Engineer: The target is a putative nickel-responsive regulator from bacteria: MSKLTRISISLEEDLQKQFDQVVEEEGYPTRSEAIKSLIRQRLVQREWIKGNLVAGAITMVFDHHVHEVANKLLSVQHDFVDVIVSTQHVHLDHHNCMETIIVKGKPRRIQRLVSELKSIKGLKHQSLVMTTTGKDIA

The starting nanobody, numbered sequentially along its chain: QVQLQESGGGLVQAGGSLRLSCVASGRISDEDDMVWFRQAPGKERKFVAAIRYDYIAYAESVKGRFTISRDNAKNTVHLQMNSLKPEDTAVYYCHSLNRRRGEKYWGKGTQVTVSS

Modelled complex:
């Protein structure tokens, strides 16, 4: 069951004005929604620090005709089968593929996977989206 | 739905050879990853070898001794294991990954025992 509580916050006037400007600029419908978003972002950051169960997405761009890159990607991914939920592979053009790996597991294990992927010579780009399974966030 | 069945395990002396086979009962294609994993008693399942199209990868501990191959006409993947060591003793699992759909399948495994 979801229960709402009411809290009161004292802020310096200048800080409150700065916050209201952010609320408007970032398109939040209310101060409450902006505050909830900040709290949830901080909780996700804590999940990635404390070693709890987390989720994420790793996206890479590379030329699939370069066999050394493709072979190394195959090896690294299967070394980490324990954290890989699914993989999507898309041809962007004749020379470029984008591969997205959905991951779930311990933050340190996923970060090790990211580090090993970064070591592959020939990847054109890679990034990690850090998120949550949602289980511990209201 | 894909079902995977491993065969070819057994007992062999160190230095010997075995050939494992994995037969799939559903549609698989060259774009699927076909993978061998192994699990020694009390240890986590570890990557051994993988094939996708003509991309091939091996774990360092087996490179040069093991060879993975695919026979698409028979819907079968093989692992040729040469120069076997007692450290290769494990249950060997066949695994498939369909990257388009994100579907994963595991076989039930076949025991390989290498005696000294």
């Amino acid at each position: 069951m979801s229960k709402l509580t009411r809290i009161s916050i004292s802020l310096e006037e200048d800080l409150q004005k700065q916050f209201d400007q952010v609320v408007e600029e970032e398109g939040y419908p209310t101060r409450s929604e902006a505050i909830k978003s900040l709290i949830r972002q901080r909780l996700v950051q804590r999940e990635w620090i404390k070693g709890n169960l987390v989720a994420g997405a790793i996206t890479m761009v590379f030329d699939h005709h370069v066999h050394e890159v493709a072979n190394k990607l195959l090896s690294v991914q299967h070394d980490f089968v324990d954290v890989i939920v699914s993989t999507q592979h898309v041809h962007l053009d004749h020379h470029n593929c984008m591969e997205t790996i959905i991951v779930k597991g311990k933050p340190r294990r996923i970060q090790r996977l990211v580090s090993e992927l970064k070591s592959i010579k020939g990847l054109k780009h890679q990034s990690l989206v850090m998120t949550t399974t949602g289980k511990d966030i209201a | 739905q894909v079902q995977l069945q491993e065969s070819g395990g057994g007992l062999v002396q160190a230095g010997g050879s075995l050939r494992l086979s994995c037969v799939a009962s559903g549609r698989i294609s060259d774009e699927d990853d076909m993978v061998w994993f192994r699990q020694a008693p009390g240890k986590e399942r570890k990557f051994v070898a993988a094939i996708r199209y003509d991309y091939i990868a091996y774990a360092e501990s087996v490179k040069g001794r093991f060879t993975i191959s695919r026979d698409n006409a028979k819907n079968t993947v093989h692992l040729q294991m040469n120069s076997l060591k007692p450290e290769d003793t494990a249950v060997y699992y066949c695994h498939s990954l369909n990257r388009r759909r994100g579907e994963k399948y595991w076989g039930k495994g076949t025991q390989v025992t290498v005696s000294s």

Analyst: All structures and binding effects discussed here are computed predictions, not experimental measurements.

Engineer: What happens with E31D in the binder's CDR1, together with I56K and A57G in CDR2?

Analyst: This variant is predicted to bind better, so it becomes the parent, the design that later swaps build on. Position 31 has no steady target contact either way. Lys56 keeps the backbone hydrogen bond that Ile56 makes to the target's Asn71, while Gly57 gives up most of alanine's packing on the target's helical Leu74 and Ser75.

Elsewhere, the binder's Ala50 gains packing on the target's His78, and its Arg52 takes over from its Arg99 a hydrogen bond to the target's Gln77 and a salt bridge with the target's Glu99. CDR2 may be settling differently against the helix, but no single swap can be credited.

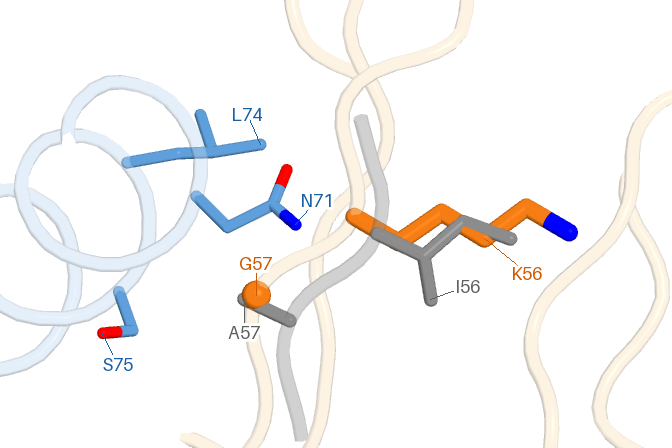
Binder swaps A57G and I56K beside the target's Asn71, Leu74 and Ser75, with old side chains gray, new ones orange and target residues blue. Only one of the repeated predictions is pictured each time, with dashes for its possible hydrogen bonds; the discussion ignores those that don't recur across predictions.

Engineer: How about A50W in CDR2?

Analyst: It is about level with the parent by the score, and is not kept. Tryptophan retains alanine's packing on the target's Leu74 and His78, reaches Asn71 and hydrogen-bonds to Ser75. However, the binder's Arg52 loses its packing on Leu74 and its links to the target's Gln77 and Glu99, all of which pass to the binder's Arg99. The big ring fits, but its gains may be offset by displacing a neighbour.

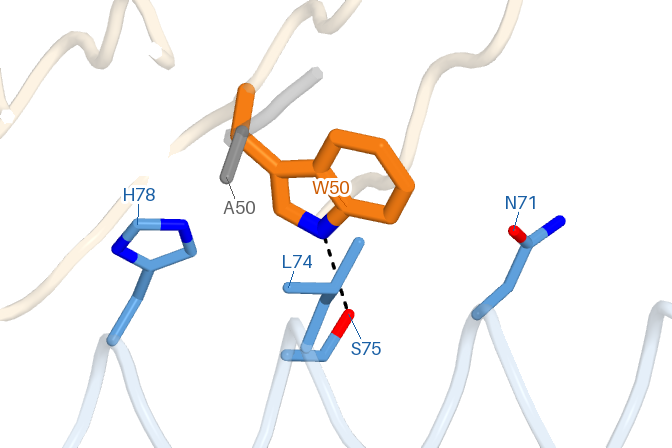
Binder swap A50W with the target's Asn71, Leu74, Ser75 and His78.

Engineer: What does D31S do in CDR1?

Analyst: Predicted binding is worse, so Asp31 stays. Neither aspartate nor serine makes steady contact with the target, so the contacts don't explain this. The negative charge might matter indirectly, perhaps for the loop's shape.

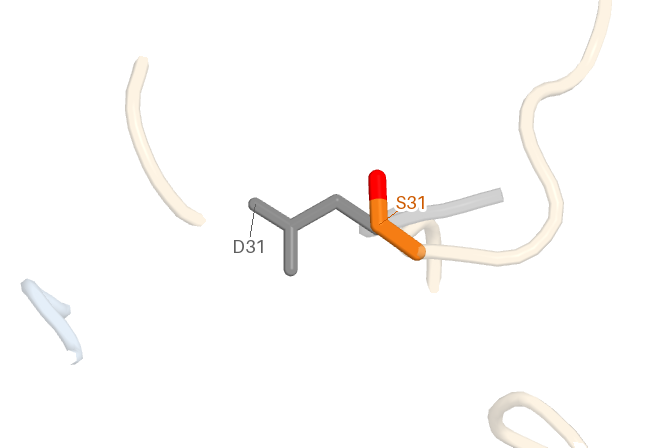
Binder swap D31S, with no target residue close enough to draw.

Engineer: And I51L, R52I and K56N, all in CDR2?

Analyst: That variant is far inferior by the score and is dropped. It has no reliable predicted pose, so only the old contacts can guide us. In the parent, Ile51 just grazes the target's Leu74, and position 56 binds through its backbone. Arg52 packs on Leu74 and bonds with the target's Gln77 and Glu99. Isoleucine cannot make those polar links, though the blame could lie with any of the swaps.

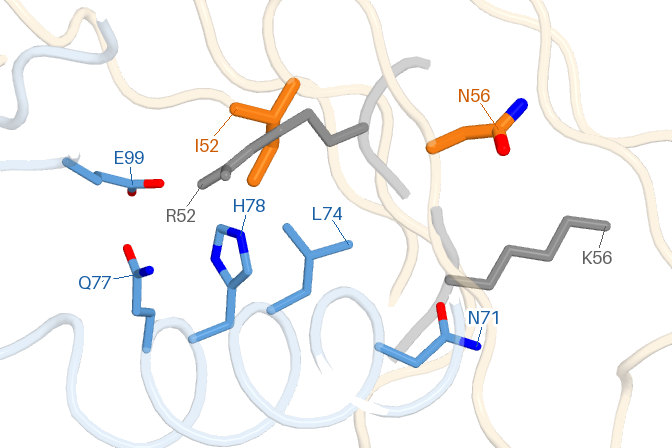
Binder swaps R52I and K56N near the target's Asn71, Leu74, Gln77, His78 and Glu99.

Engineer: Take V35T in CDR1, A50Y in CDR2 and K104W in CDR3.

Analyst: Together they are predicted to bind far worse, and the parent stands. No dependable complex emerges. The parent's Val35 and Ala50 both pack on the target's His78, and its Lys104 hydrogen-bonds to the backbone of the target's Val81 and Ile84. Threonine puts a hydroxyl into a packing contact, and tryptophan lacks lysine's flexible, charged tip. Bulk at position 50 is not an obvious culprit, since tryptophan alone is tolerated there.

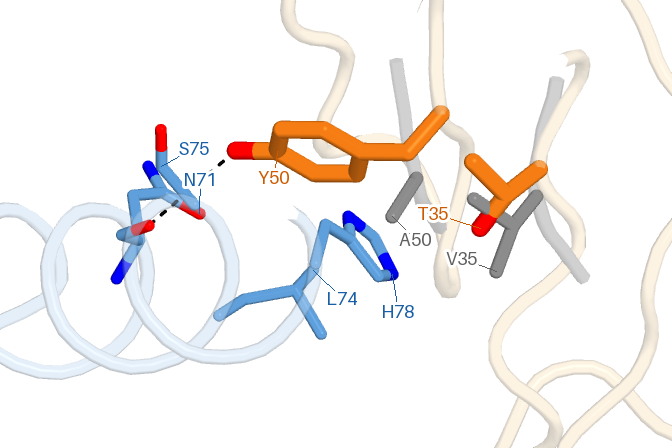
Binder swaps A50Y and V35T with the target's Asn71, Leu74, Ser75 and His78.

Engineer: What about V35N in CDR1, Y58H in CDR2 and R100G in CDR3?

Analyst: By the score, this combination is far inferior, and it is set aside without a credible pose. The parent's Tyr58 only brushes the target's Ser75, and its Arg100 lies lightly against the target's strand from Ser86 to Gln88. Asparagine makes the Val35 contact with the target's His78 polar, and glycine could loosen CDR3, but these effects cannot be separated.

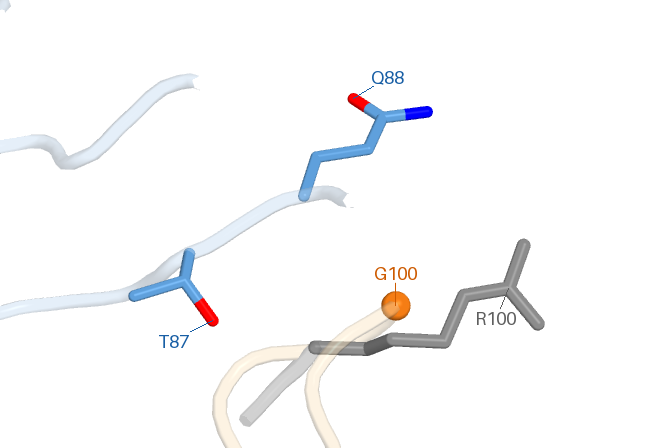
Binder swap R100G beside the target's Thr87 and Gln88.

Engineer: What does R100T do on its own?

Analyst: The prediction is for worse binding, so Arg100 remains. Both side chains only skim the target's Ser86, Thr87 and Gln88, leaving no changed contact to explain it. Arginine's charge may help at a distance, or branched threonine may suit the loop less well.

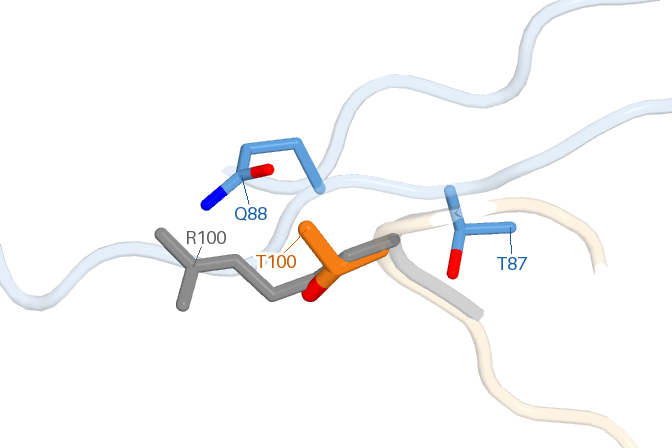
Binder swap R100T beside the target's Thr87 and Gln88.

Engineer: How do A50M and Y58L in CDR2 fare with L97N in CDR3?

Analyst: They are predicted to bind far worse, and none is kept. The variant's placement on the target is too uncertain to read. In the parent, Ala50 packs on the target's Leu74 and His78, Tyr58 has little contact, and Leu97 lies at the edge of the target's His78, Ile84 and Val85. Losing a hydrophobic side chain at 97 or an aromatic one at 58 could matter, but neither swap is isolated.

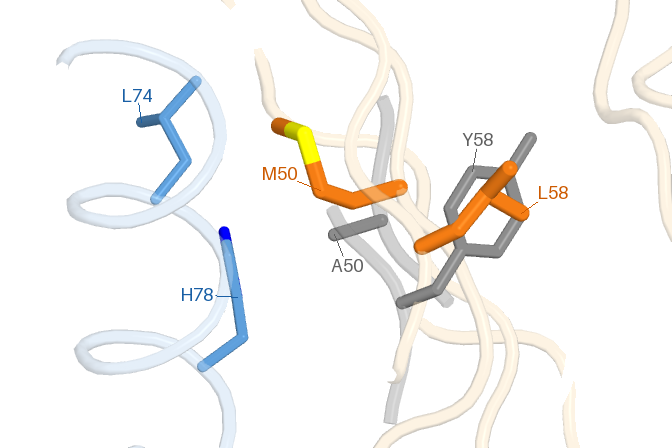
Binder swaps A50M and Y58L with the target's Leu74 and His78.

Engineer: And R99L in the binder's CDR3?

Analyst: Leucine is inferior by the score, so arginine stays. It preserves the backbone-to-backbone hydrogen bond and the packing with the target's Thr87, and adds packing on Gln77, but loses arginine's additional hydrogen bond to Thr87. The binder's Arg52 also loses its salt bridge with the target's Glu99, and its Lys104 lets go of the target's Val81 and Ile84. Extra nonpolar contact apparently does not make up for a disrupted polar network.

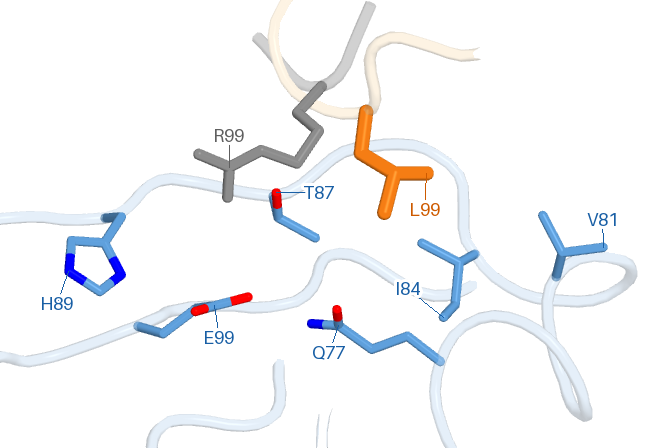
Binder swap R99L among the target's Gln77, Val81, Ile84, Thr87, His89 and Glu99.

Engineer: Consider V35E in CDR1, I51N in CDR2 and R100P in CDR3.

Analyst: Predicted binding is far worse, and the parent is unchanged. With no trustworthy pose, the causes are guesses. Glutamate brings a charge to where Val35 packs on the target's His78. Ile51 and Arg100 hardly meet the target, but asparagine could weaken the binder's own packing, and proline restricts the backbone next to the binder's Arg99.

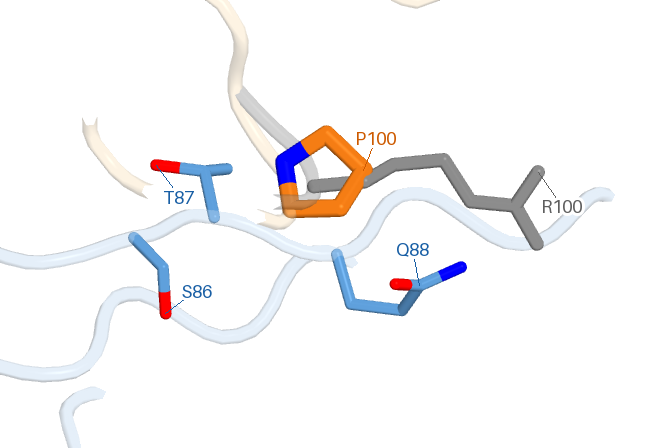
Binder swap R100P along the target's Ser86, Thr87 and Gln88.

Engineer: What comes of L97Y in CDR3?

Analyst: It is superior by the score and becomes the new parent. Where leucine makes only glancing contact, tyrosine packs on the target's His78 and Ile84 and hydrogen-bonds to Thr87, including its backbone. A ring tipped with a hydroxyl seems well suited to spanning the space between the target's helix and strand.

The neighbours adjust too. The binder's Arg99 gives up a hydrogen bond to Thr87 but gains the salt bridge with the target's Glu99, while the binder's Arg52 loses both that bridge and its bond to the target's Gln77.

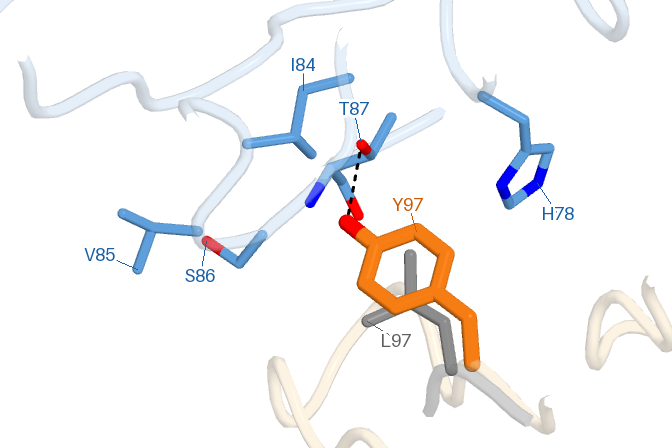
Binder swap L97Y with the target's His78, Ile84, Val85, Ser86 and Thr87.

Engineer: How about D33A in CDR1 with R99H and K104N in CDR3?

Analyst: This variant is predicted to bind far worse and is not carried forward. It yields no convincing pose, and each swap alters a polar contact. Alanine cannot make Asp33's hydrogen bond to the target's His78. Histidine is shorter than arginine and mostly neutral, a poor salt-bridge partner for the target's Glu99. Asparagine may not reach the target backbone that Lys104 holds. Their individual shares are unknown.

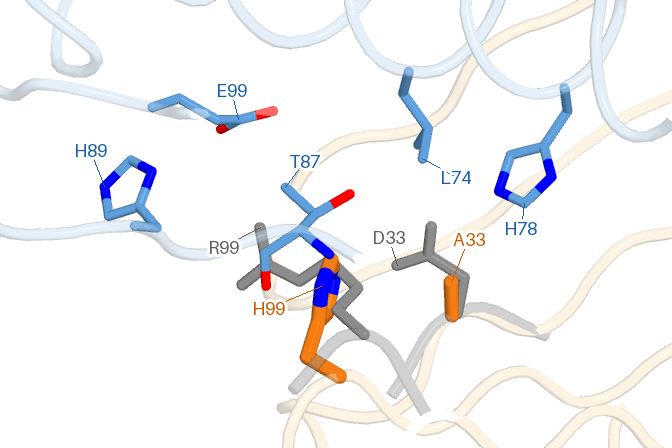
Binder swaps R99H and D33A, laid onto the parent's pose, with the target's Leu74, His78, Thr87, His89 and Glu99.

Engineer: What about D54E in CDR2?

Analyst: Predicted binding is essentially unchanged, and the parent keeps Asp54. Either acid makes only marginal contact with the target's His67, so the extra length seems to matter little at this rim.

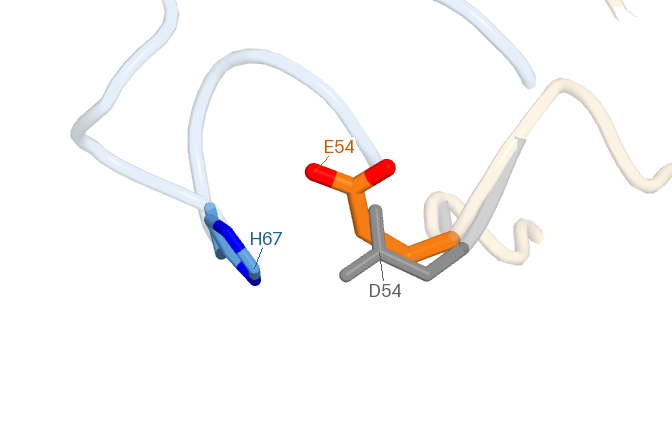
Binder swap D54E near the target's His67.

Engineer: And Y55G and Y58G in CDR2, plus G102A in CDR3?

Analyst: The score puts this variant far below the parent, so it is dropped. Tyr55 packs on the target's His67 and Ala70 and hydrogen-bonds to the backbone of His64, whereas glycine merely brushes Asn71 and Leu74. Position 58 keeps its backbone hydrogen bond to the target's Ser75, and Ala102 gains packing on Ser86.

The binder's Tyr97 also loses packing on the target's Ile84, and its Arg99 loses the backbone bond to the target's Thr87 and the salt bridge. Removing the Tyr55 ring is a plausible cause, though not an isolated one.

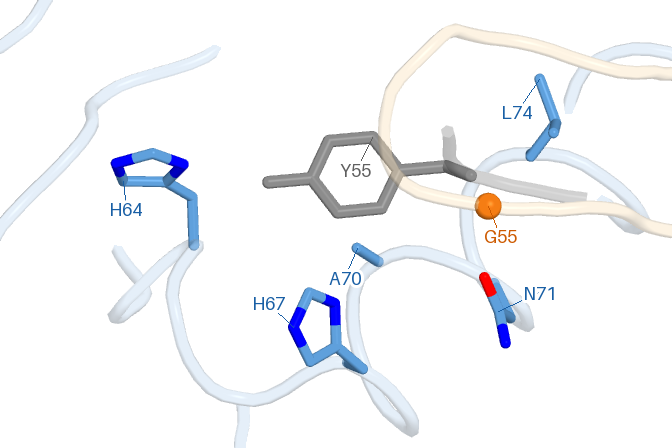
Binder swap Y55G with the target's His64, His67, Ala70, Asn71 and Leu74.

Engineer: What does D33E do in CDR1?

Analyst: It is predicted to bind far worse, so Asp33 stays. Aspartate both packs on and hydrogen-bonds to the target's His78, while the glutamate variant has no reliable pose. The charge is the same, which suggests that this contact depends on precise reach and cannot absorb an extra methylene.

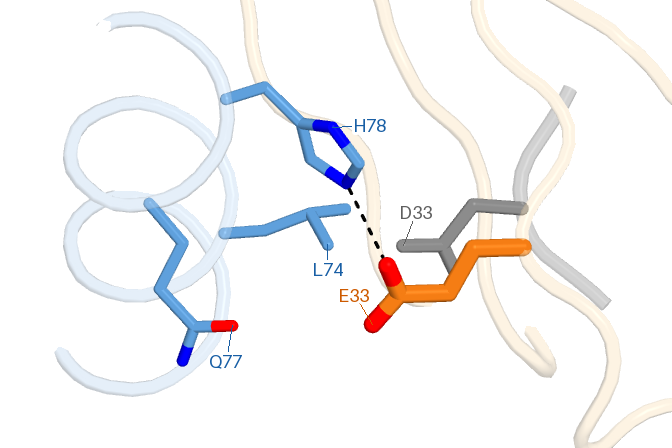
Binder swap D33E beside the target's Leu74, Gln77 and His78.

Engineer: And R52H in CDR2?

Analyst: Histidine is superior by the score and is kept. Since L97Y, Arg52 has only packed on the target's Leu74, and histidine does likewise, while the binder's Tyr97 gains packing on the target's Ser86. With the binder's Arg99 supplying the salt bridge, a compact ring may fit better here than another long, positive side chain.

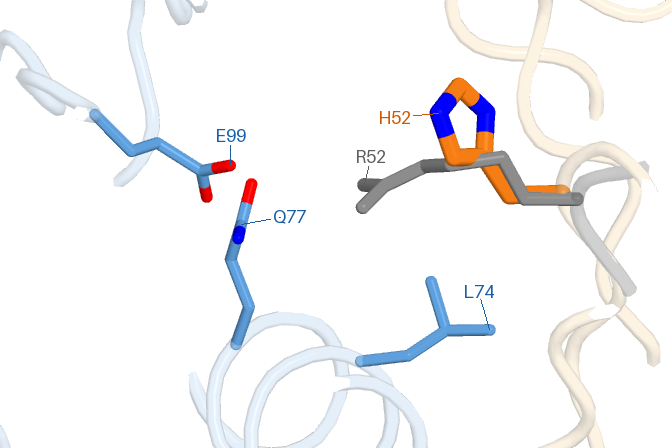
Binder swap R52H with the target's Leu74, Gln77 and Glu99.

Engineer: Which design is best overall?

Analyst: The one carrying E31D, R52H, I56K, A57G and L97Y. It is predicted to bind far better than the start, with a confidently modelled interface.

Its sequence: QVQLQESGGGLVQAGGSLRLSCVASGRISDDDDMVWFRQAPGKERKFVAAIHYDYKGYAESVKGRFTISRDNAKNTVHLQMNSLKPEDTAVYYCHSYNRRRGEKYWGKGTQVTVSS

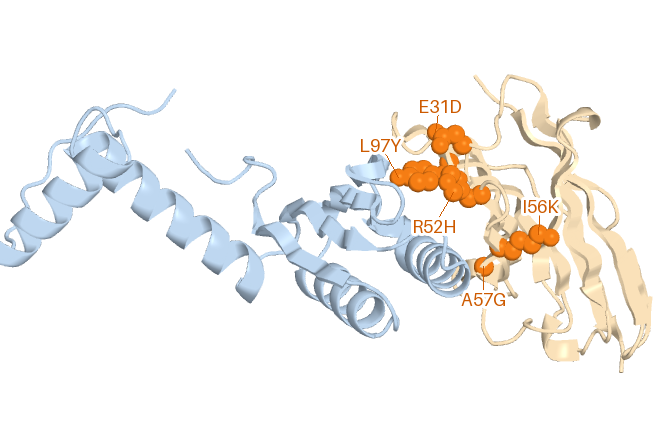
The whole final complex, with the target pale blue, the binder pale orange and side chains that differ from the start as orange spheres.

Engineer: What does this target want from a binder?

Analyst: The predictions favor close packing around the target's Leu74 and His78, backed by polar bonds to its strand. On the binder, that means a short acid at 33, nonpolar Val35, compact Ala50 and a histidine ring at 52. Framework Phe37 and Phe47 cover the helix end, Tyr55 reaches toward the target's His64, and the backbone at 56 and 58 holds the helix. In CDR3, they favor tyrosine at 97 to bridge helix and strand, arginine at 99 for the target's Thr87 and Glu99, and lysine at 104 for the target's backbone.

They argue against lengthening the binder's Asp33, putting leucine at its position 99, or assuming that Asp31 and Arg100 are free to change because they make little contact. Tryptophan at 50 and glutamate at 54 bring no predicted gain. Polar residues at 35 and loss of Tyr55 look risky, though that evidence comes only from combined swaps.